# Mutating an antibody Fv against a KTSC domain-containing protein

The target was a KTSC domain-containing protein from Gammaproteobacteria.

Target sequence: MTSLISFNITKTFPMIVSGNSYTISFAENVDEFVIFVSNDSNGKQSKYHFDRDTASDFKHYHDEDLHNQVLEVIRSDIQNGIV

Starting Fv, with VH and VL each numbered sequentially: VH: EVQLVESGGGLVQPGGSLRLSCAASGFIFYYFWMNWVRQAPGKGLEWVGEIKPNLLGSTTHYAESVKGRFTISRDDSKNSLYLQMNSLKTEDTAVYYCARGRALIYLSDGKYGREDPWGQGTTVTVSS VL: DIVMTQTPLSLSVTPGQPASISCKSSQSLVSITGKNRLNWVLQKPGQSPQRLIYEASNRDSGVPDRFSGSGSGTDFTLKISRVEAEDVGVYYCMQYLSPTTFGQGTKLEIK

Folding the sequences together gives this model.
Amino acid sequence: MTSLISFNITKTFPMIVSGNSYTISFAENVDEFVIFVSNDSNGKQSKYHFDRDTASDFKHYHDEDLHNQVLEVIRSDIQNGIV
Amino acid sequence: EVQLVESGGGLVQPGGSLRLSCAASGFIFYYFWMNWVRQAPGKGLEWVGEIKPNLLGSTTHYAESVKGRFTISRDDSKNSLYLQMNSLKTEDTAVYYCARGRALIYLSDGKYGREDPWGQGTTVTVSS
Amino acid sequence: DIVMTQTPLSLSVTPGQPASISCKSSQSLVSITGKNRLNWVLQKPGQSPQRLIYEASNRDSGVPDRFSGSGSGTDFTLKISRVEAEDVGVYYCMQYLSPTTFGQGTKLEIK
């Protein structure tokens, strides 16, 4: 099951990367988490998905919240022109 | 298209060393756990080991049969996975596959790859 | 390591007849969110392994609906409702709750 499942937004906040502004939204449904990354200057949006089992395994294995690690990946991807 | 291509197999004497490579393409390599899996002639599949994404420190886990002798590494800048095999034994004779594991994250517009791709394998023969 | 035990190790089936393969794990494969971390993999003669079923019961894209997976916890079953000639090969169950392990394989042949 893909693209037809809606997500509930749980948190929205800004992120500044190399002087450029982005809007970050955490979202989720019963199966997965999504982080939306919107470039405030042009409106382009990227989506970073990870399922709840992966997040749970990560927390169990590393005692860390996967959201925080994905935010660091997002920052790096922006800096490297990936998103 | 997701592709995994193994190389570096060959004939080696017991006690010798060999380094296998796996070139990955068609996906964002550094998001994924990567695995080595082997298959001895006429035998079933045997997991050899895994390596985590570099974000997670690239830590590794190995099957008991190879622990201490084999080392898995990755180079995300080259989309490559490696298996260094030392102190080889005749029972290490097998076809070696690299296999994409689970993803830390997926970057897509709501689409996920559901395939768990395997390479075509590279043959290692350990014989006197 | 989690031990995976398949039965039978070999099947010989007349085309059009059903086949059933059992896989038992030495411990529960249920993740913290209730998902079974078990895949079924087919290796056809001369080919690399390919995944058929993920999370115990979900068919991969392009896998015919004559294949079905069921079970939970420690006991899992792969069923083929009507075996066809192209189904020959070796079937493995595979767990990925901890470091991956495979069952011994079940060789499916046509009678």
């Amino acid at each position: 099951m893909t693209s037809l499942i809606s997500f509930n937004i749980t948190k929205t906040f800004p992120m500044i990367v190399s002087g450029n502004s982005y809007t970050i939204s955490f979202a989720e449904n019963v199966d997965e988490f999504v982080i939306f990354v919107s470039n405030d200057s042009n409106g382009k949006q990227s989506k970073y998905h990870f399922d709840r089992d992966t997040a749970s395994d990560f927390k169990h294995y590393h005692d860390e919240d996967l959201h925080n690690q994905v935010l660091e990946v997002i920052r790096s991807d922006i800096q490297n022109g990936i998103v | 298209e997701v592709q995994l291509v193994e190389s570096g197999g060959g004939l080696v004497q017991p006690g010798g060393s060999l380094r296998l490579s796996c070139a990955a393409s068609g996906f964002i390599f550094y998001y994924f756990w990567m695995n080595w899996v082997r298959q001895a002639p006429g035998k079933g599949l045997e997991w050899v080991g895994e390596i985590k994404p570099n974000l997670l420190g690239s830590t590794t886990h190995y099957a008991e049969s190879v622990k201490g002798r084999f080392t898995i590494s990755r180079d995300d800048s080259k989309n490559s996975l490696y298996l260094q095999m030392n102190s080889l034994k005749t029972e290490d004779t097998a076809v070696y596959y690299c296999a994409r594991g689970r993803a830390l994250i997926y970057l897509s517009d709501g689409k996920y790859g559901r395939e768990d791709p395997w390479g075509q394998g590279t043959t290692v023969t350990v014989s006197s | 390591d989690i031990v995976m035990t398949q039965t039978p190790l070999s099947l010989s089936v007349t085309p059009g007849q059903p086949a059933s393969i059992s896989c038992k794990s030495s411990q529960s494969l249920v993740s913290i969110t209730g998902k079974n971390r078990l895949n079924w993999v087919l290796q056809k003669p001369g080919q690399s392994p390919q995944r058929l079923i993920y999370e115990a019961s979900n068919r991969d894209s392009g896998v015919p609906d004559r294949f079905s997976g069921s079970g939970s916890g420690t006991d899992f079953t792969l069923k083929i409702s009507r075996v066809e000639a192209e189904d020959v090969g070796v079937y493995y169950c595979m767990q990925y709750l901890s470091p991956t392990t495979f069952g011994q394989g079940t060789k499916l042949e046509i009678k």

Every structure and binding effect described here was computed, and none was measured.

## Step 1: VH I105Q/G110L

With VH I105Q/G110L in place, predicted binding fell. VH I105 had nestled against target Y48, V70 and V73, while VH G110 had grazed target K47 and H49. The variant could not be placed reliably on the target. Polar glutamine may have suited the hydrophobic patch poorly, or replacing glycine may have strained CDR-H3. The starting design remained the running best.

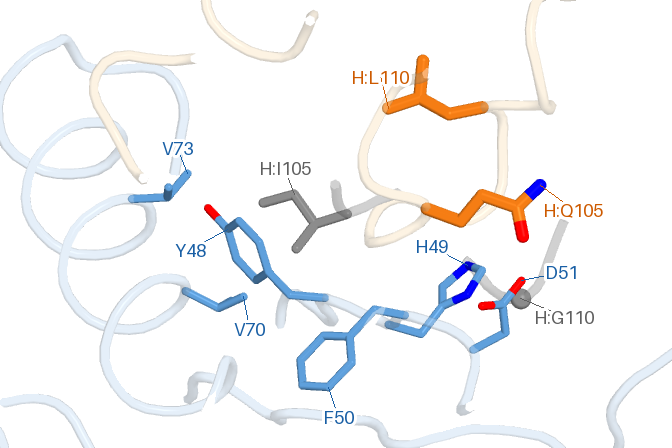
VH I105Q/G110L, with old side chains in gray, new ones in orange and target residues, including Y48, H49, V70 and V73, in blue. Each close-up shows one of several predicted models, with close polar atoms joined by dashes; the text counts only contacts that most of the models share.

## Step 2: VH Y31I/L56E

When VH Y31I/L56E was introduced into the running best, modelled binding was greatly weakened. VH Y31 had touched target V73 and hydrogen-bonded to target D77, and VH L56 had rested against target F58. No dependable complex emerged. Isoleucine lacks tyrosine's hydroxyl and glutamate brings charge to a nonpolar contact, so either could have been responsible. Both were discarded.

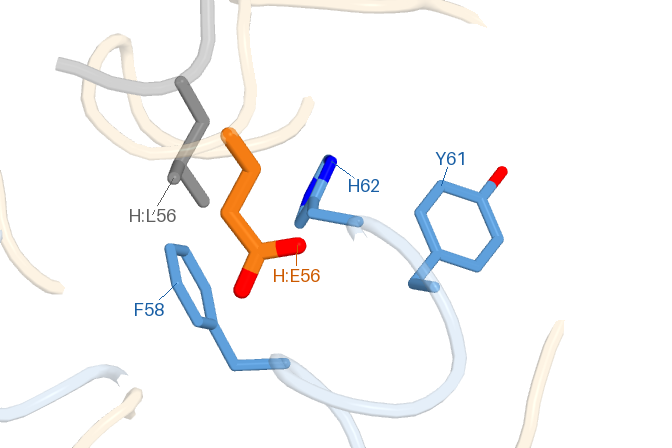
VH L56E, overlaid on the earlier design's pose, near target F58, Y61 and H62.

## Step 3: VH I105L/D109A

The VH I105L/D109A variant was predicted to bind about as tightly as the running best. Leucine kept isoleucine's contacts with target Y48 and V70 but not V73. VH D109 had only skimmed target K47, whereas alanine made a backbone hydrogen bond to target H49. The patch apparently tolerated another aliphatic side chain, but neither mutation was kept.

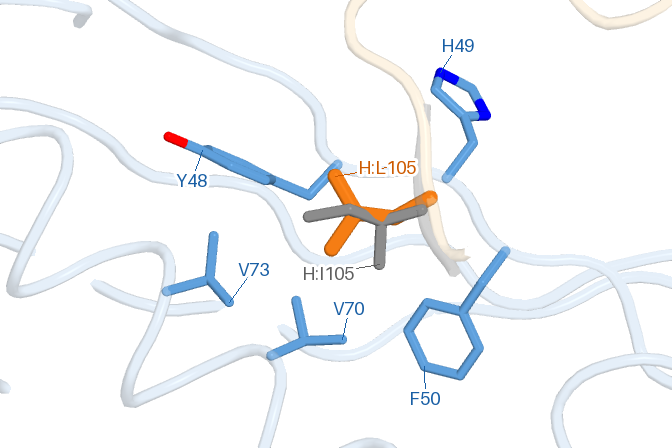
VH I105L beside target Y48, F50, V70 and V73.

## Step 4: VL S31T

What VL S31T did to computed binding was leave it essentially as it was. Threonine preserved serine's hydrogen bond to target D53 and added packing against that residue. Both side chains offer a hydroxyl to the carboxylate, and the extra methyl group seemed to add little. Serine stayed.

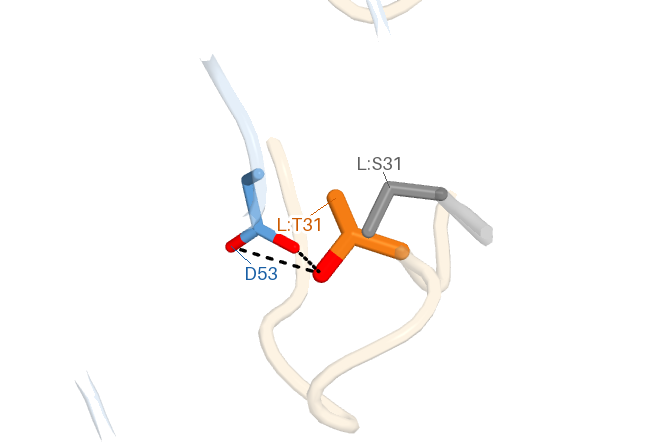
VL S31T next to target D53.

## Step 5: VH L55F/VL T33N

When VH L55F/VL T33N entered the running best, predicted binding declined. Phenylalanine retained leucine's contact with target Q69 and also reached target V73. Asparagine still touched target D53, but lost threonine's hydrogen bond to it and the contact with target R52. Those losses may have outweighed the added packing, although the two effects were not separated. The pair was dropped.

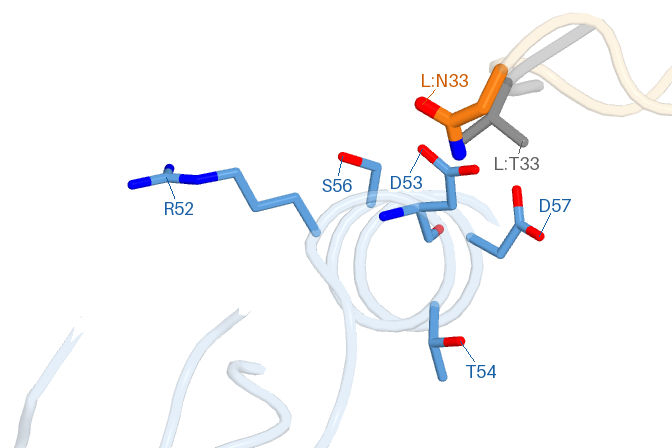
VL T33N near target R52 and D53, with the old binder overlaid on the new pose.

## Step 6: VH K52H/Y112N

Carrying VH K52H/Y112N, the binder was expected to attach with about equal firmness. Histidine settled against target Y61, which lysine had scarcely reached. Meanwhile, the shorter asparagine gave up VH Y112's hydrogen bond and packing with target E32. The gain and loss may have cancelled, or neither mattered much. The running best was unchanged.

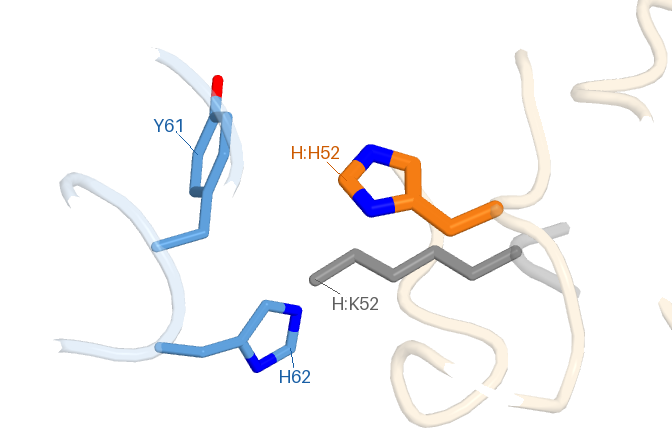
VH K52H beside target Y61 and H62.

## Step 7: VH R102N/L107E

With VH R102N/L107E in place, modelled binding fell. VH R102 had formed a salt bridge with target D57, and VH L107 had lain against target Y48 and V83. The variant's placement was uncertain. Removing a positive charge and adding a negative one plausibly suited this acidic site poorly, especially where glutamate replaced a hydrophobic contact. Neither mutation was retained.

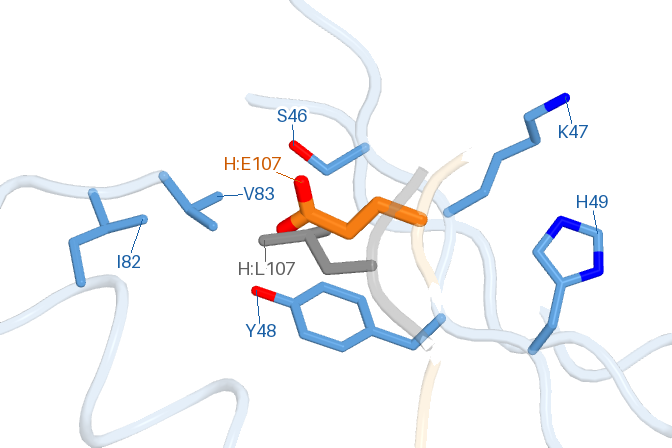
VH L107E near target K47, Y48 and V83.

## Step 8: VH L55F/G57L

When VH L55F/G57L was introduced, predicted binding was improved, and the variant became the running best. Phenylalanine leaned on target V73 where leucine had met target Q69. Neither glycine nor leucine at VH 57 held a steady target contact. Elsewhere, new packing joined VH I28 to target I82, VH Y31 to target D77 and VH L56 to target Q69.

The bulkier residues may have reseated CDR-H1 and CDR-H2 along the target's helical surface. Since VH L55F also appeared in step 5, its partner mutation seemed to matter, and phenylalanine alone could not be credited.

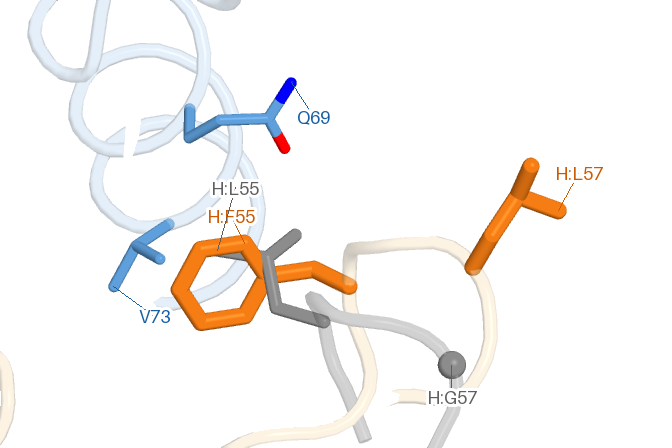
VH L55F/G57L with target Q69 and V73.

## Step 9: VH I28W/T59V

The VH I28W/T59V variant was predicted to bind far less tightly than the running best. VH I28 had contacted target I82, and VH T59 had contacted target H62. No trustworthy arrangement was found for the variant. Tryptophan may have been too large, or threonine's hydroxyl may have supported CDR-H2. Both mutations were rejected.

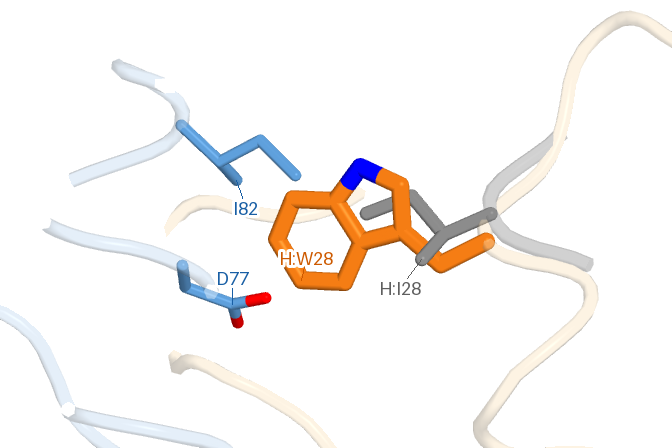
VH I28W, overlaid on the earlier design's pose, near target D77 and I82.

## Step 10: VH Y30F/Y31V

The computed effect of VH Y30F/Y31V was to weaken binding sharply. Both tyrosines had hydrogen-bonded to target D77, and VH Y31 had also pressed against target V73 and D77. The new contacts could not be established, but neither replacement side chain can donate a hydrogen bond. Together with step 2, this suggested that target D77 needed a polar partner. The tyrosines stayed.

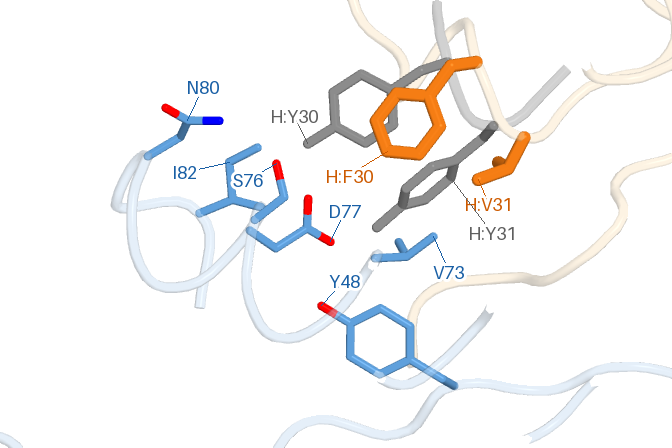
VH Y30F/Y31V near target V73, S76, D77 and N80.

## Step 11: VH Y30V/K52Q

When VH Y30V/K52Q entered the running best, predicted binding declined. Valine lost the hydrogen bond to target D77. Glutamine only brushed target H62, which lysine had by then engaged through packing and a hydrogen bond. VH I28, Y31 and L104 also lost packing against target I82, D77 and F58, respectively, suggesting a wider loosening. The pair was set aside.

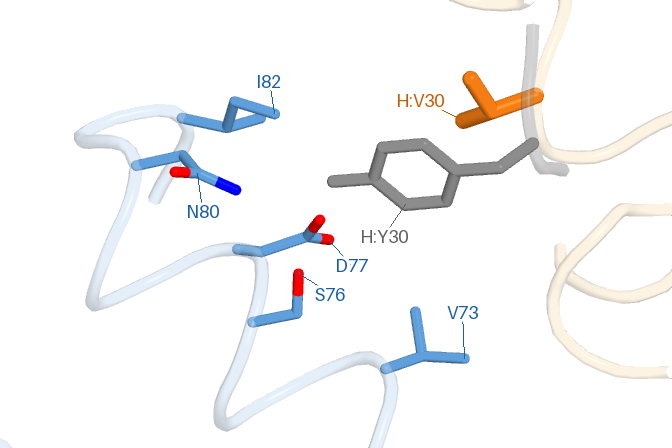
VH Y30V near target S76, D77 and I82.

## Step 12: VH L104N/VL S31R

Carrying VH L104N/VL S31R, the binder was expected to hold about as firmly as before. Asparagine exchanged leucine's contacts with target F58 and L66 for packing and a hydrogen bond at target T54. Arginine replaced serine's hydrogen bond to target D53 with salt bridges to target D53 and D57. VH F55 and L57 gained packing while VH Y31 and K52 lost some, so the trades may have balanced. Neither mutation was carried forward.

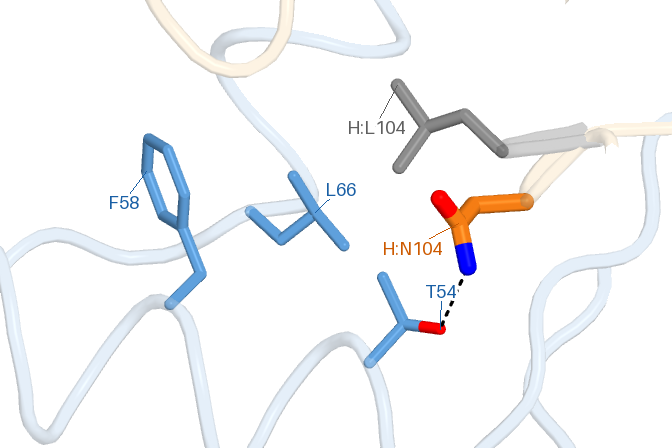
VH L104N among target T54, F58 and L66.

## Step 13: VH Y106R

With VH Y106R in place, predicted binding rose, giving a new running best. Arginine preserved tyrosine's packing and main-chain hydrogen bond with target H49 and added a salt bridge to target E32. VL S98 also gained contact with target Y61, while VH L107 lost contact with target Y48. This single mutation earned the credit, plausibly because its long side chain reached a carboxylate without disturbing the backbone pairing.

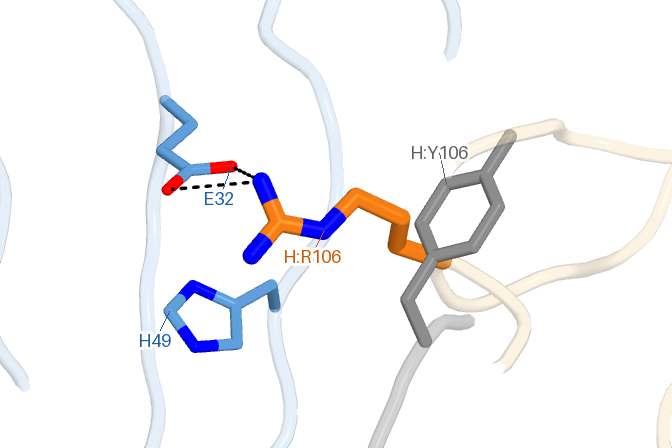
VH Y106R beside target E32 and H49.

## Step 14: VH Y30R/VL I32P

When VH Y30R/VL I32P was introduced, modelled binding was weakened. Arginine formed a salt bridge with target D77, replacing tyrosine's contact with target S76 and hydrogen bonds to target D77 and N80. VL I32 had rested on target R52 and S56, whereas proline only grazed target D53 and S56. Proline restricts the backbone and lacks an amide hydrogen, so it may have disturbed CDR-L1, but its effect was not isolated. The pair was dropped.

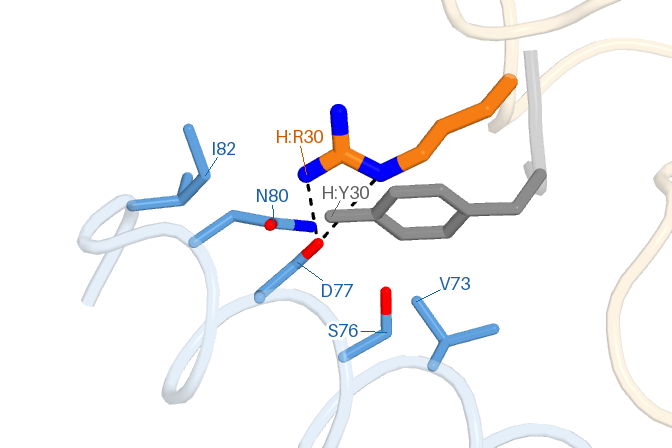
VH Y30R near target S76, D77 and N80.

## Step 15: VH Y30R/Y112D

The VH Y30R/Y112D variant was predicted to bind less tightly than the running best. Arginine again paired with target D77. VH Y112 had lain against target F50 and D51 and hydrogen-bonded to the latter's backbone, but aspartate made no lasting contact, and the binder shifted. Asparagine had been tolerated here in step 6, so the negative charge, the tyrosine's changed surroundings or VH Y30R could explain the decline. The variant was not kept.

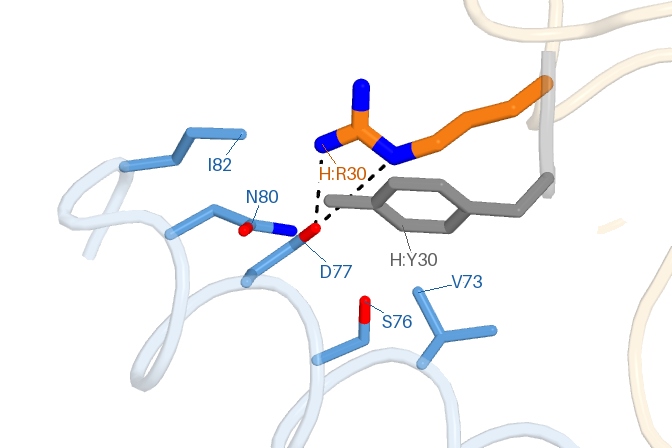
VH Y30R with target V73, D77 and N80.

## Step 16: VL K35R

VL K35R left computed binding much as it was. Lysine had made only slight contact with target D53, whereas arginine formed salt bridges with target D51 and D53. The contacts did not explain the level outcome, although the cost of stripping water from charged groups can offset their attraction. Lysine stayed.

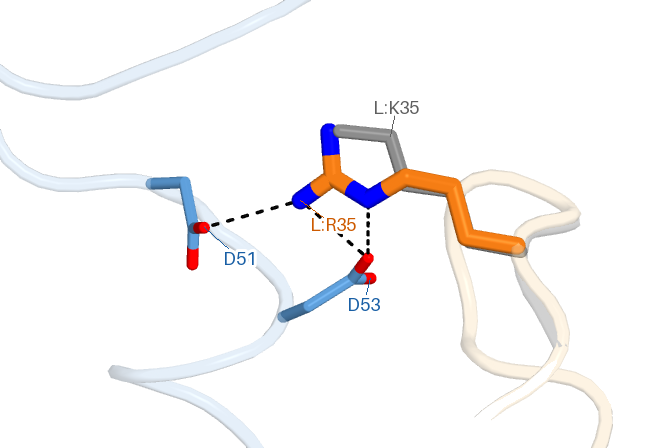
VL K35R beside target D51 and D53.

## Step 17: VH Y30R/L104G

When VH Y30R/L104G entered the running best, predicted binding improved, and both mutations were kept. Arginine once more traded tyrosine's contacts for a salt bridge with target D77. Glycine gave up leucine's packing against target L66 and Q69 and lightly touched target H49, F50 and T54. The binder shifted, bringing VH F55 onto target L66 and Q69 and VH L56 onto target T54, while VH Y31 and W33 lost packing.

Removing the leucine may have made room for VH F55. The declines with VH Y30R in steps 14 and 15 were consistent with a role for glycine, but VH L104G was never tested alone.

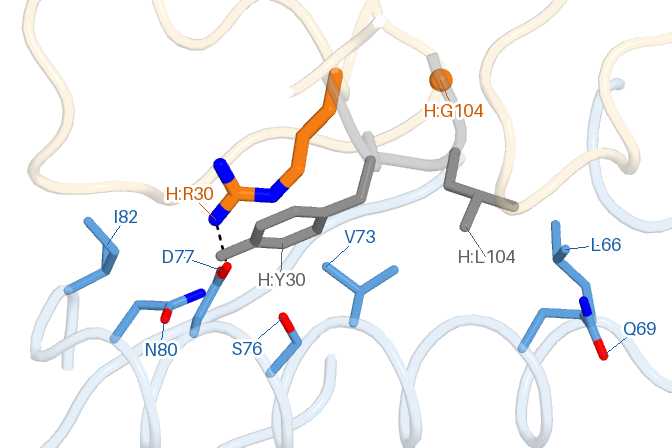
VH Y30R/L104G with target L66, Q69, V73 and D77.

## Step 18: VH R106Y

Carrying the reversion VH R106Y, the binder was expected to attach with similar firmness. Tyrosine kept the packing and main-chain hydrogen bond with target H49 and replaced the salt bridge to target E32 with a hydrogen bond. It had lacked that bond before step 13, so the shifted pose may have let either residue serve target E32. Arginine was retained.

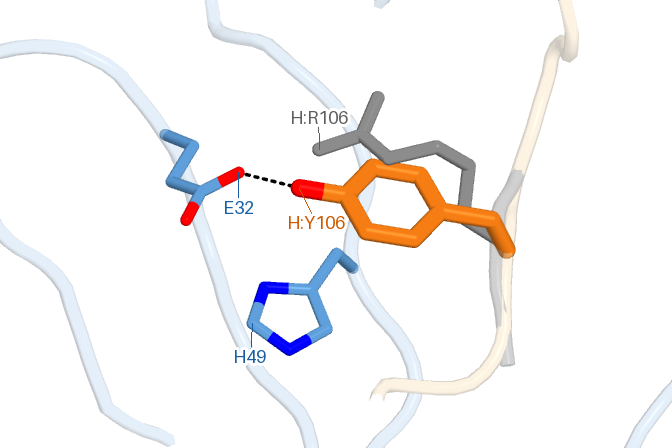
VH R106Y beside target E32 and H49.

## The final design

The overall best carried VH Y30R/L55F/G57L/L104G/Y106R, from steps 8, 13 and 17, with VL unchanged. It was predicted to bind far better than the starting design, and its interface was modelled with confidence.

Final sequence: VH: EVQLVESGGGLVQPGGSLRLSCAASGFIFRYFWMNWVRQAPGKGLEWVGEIKPNFLLSTTHYAESVKGRFTISRDDSKNSLYLQMNSLKTEDTAVYYCARGRAGIRLSDGKYGREDPWGQGTTVTVSS VL: DIVMTQTPLSLSVTPGQPASISCKSSQSLVSITGKNRLNWVLQKPGQSPQRLIYEASNRDSGVPDRFSGSGSGTDFTLKISRVEAEDVGVYYCMQYLSPTTFGQGTKLEIK

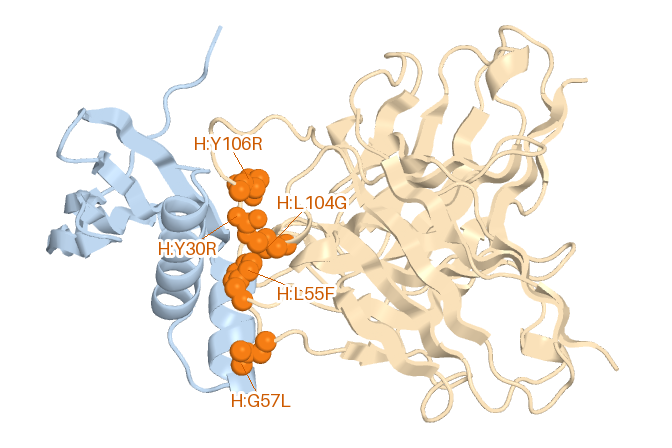
The final complex, with the target in pale blue, the binder in pale orange and side chains that differ from the start as orange spheres.

## What this target wants from a binder

The predictions favored hydrophobic side chains over the target's helices and adjoining strand. Aromatic VH F55 covered target L66, Q69, V70 and V73, and VH L56 and L57 met target F58. VH I105 reached target Y48, F50, V70 and V73, with leucine tolerated in its place, while VH L107 met target Y48 and V83. Glycine at VH 104, introduced with VH R30, appeared to leave room for this packing.

They also favored hydrogen-bond donors and positive charges opposite the target's acidic residues. VH R30 and Y31 engaged target D77, and VH R102 paired with target D51. VL S31, I32, T33 and R37 surrounded target D53. Either arginine or tyrosine at VH 106 served target E32 in the final pose, while the backbones of VH 106 and 108 paired with target H49 and K47.

The predictions disfavored variants that replaced VH Y31 with an aliphatic residue, put glutamine at VH 105 or glutamate at VH 56 or 107, enlarged VH 28 to tryptophan, or disturbed VL I32 or T33. Variants with nonpolar residues at VH 30 or aspartate at VH 112 also fared worse. Each of these warnings came from paired mutations, so individual blame remained uncertain. Extra salt bridges did not guarantee stronger predicted binding, and the value of a contact appeared to depend on how the rest of the binder sat.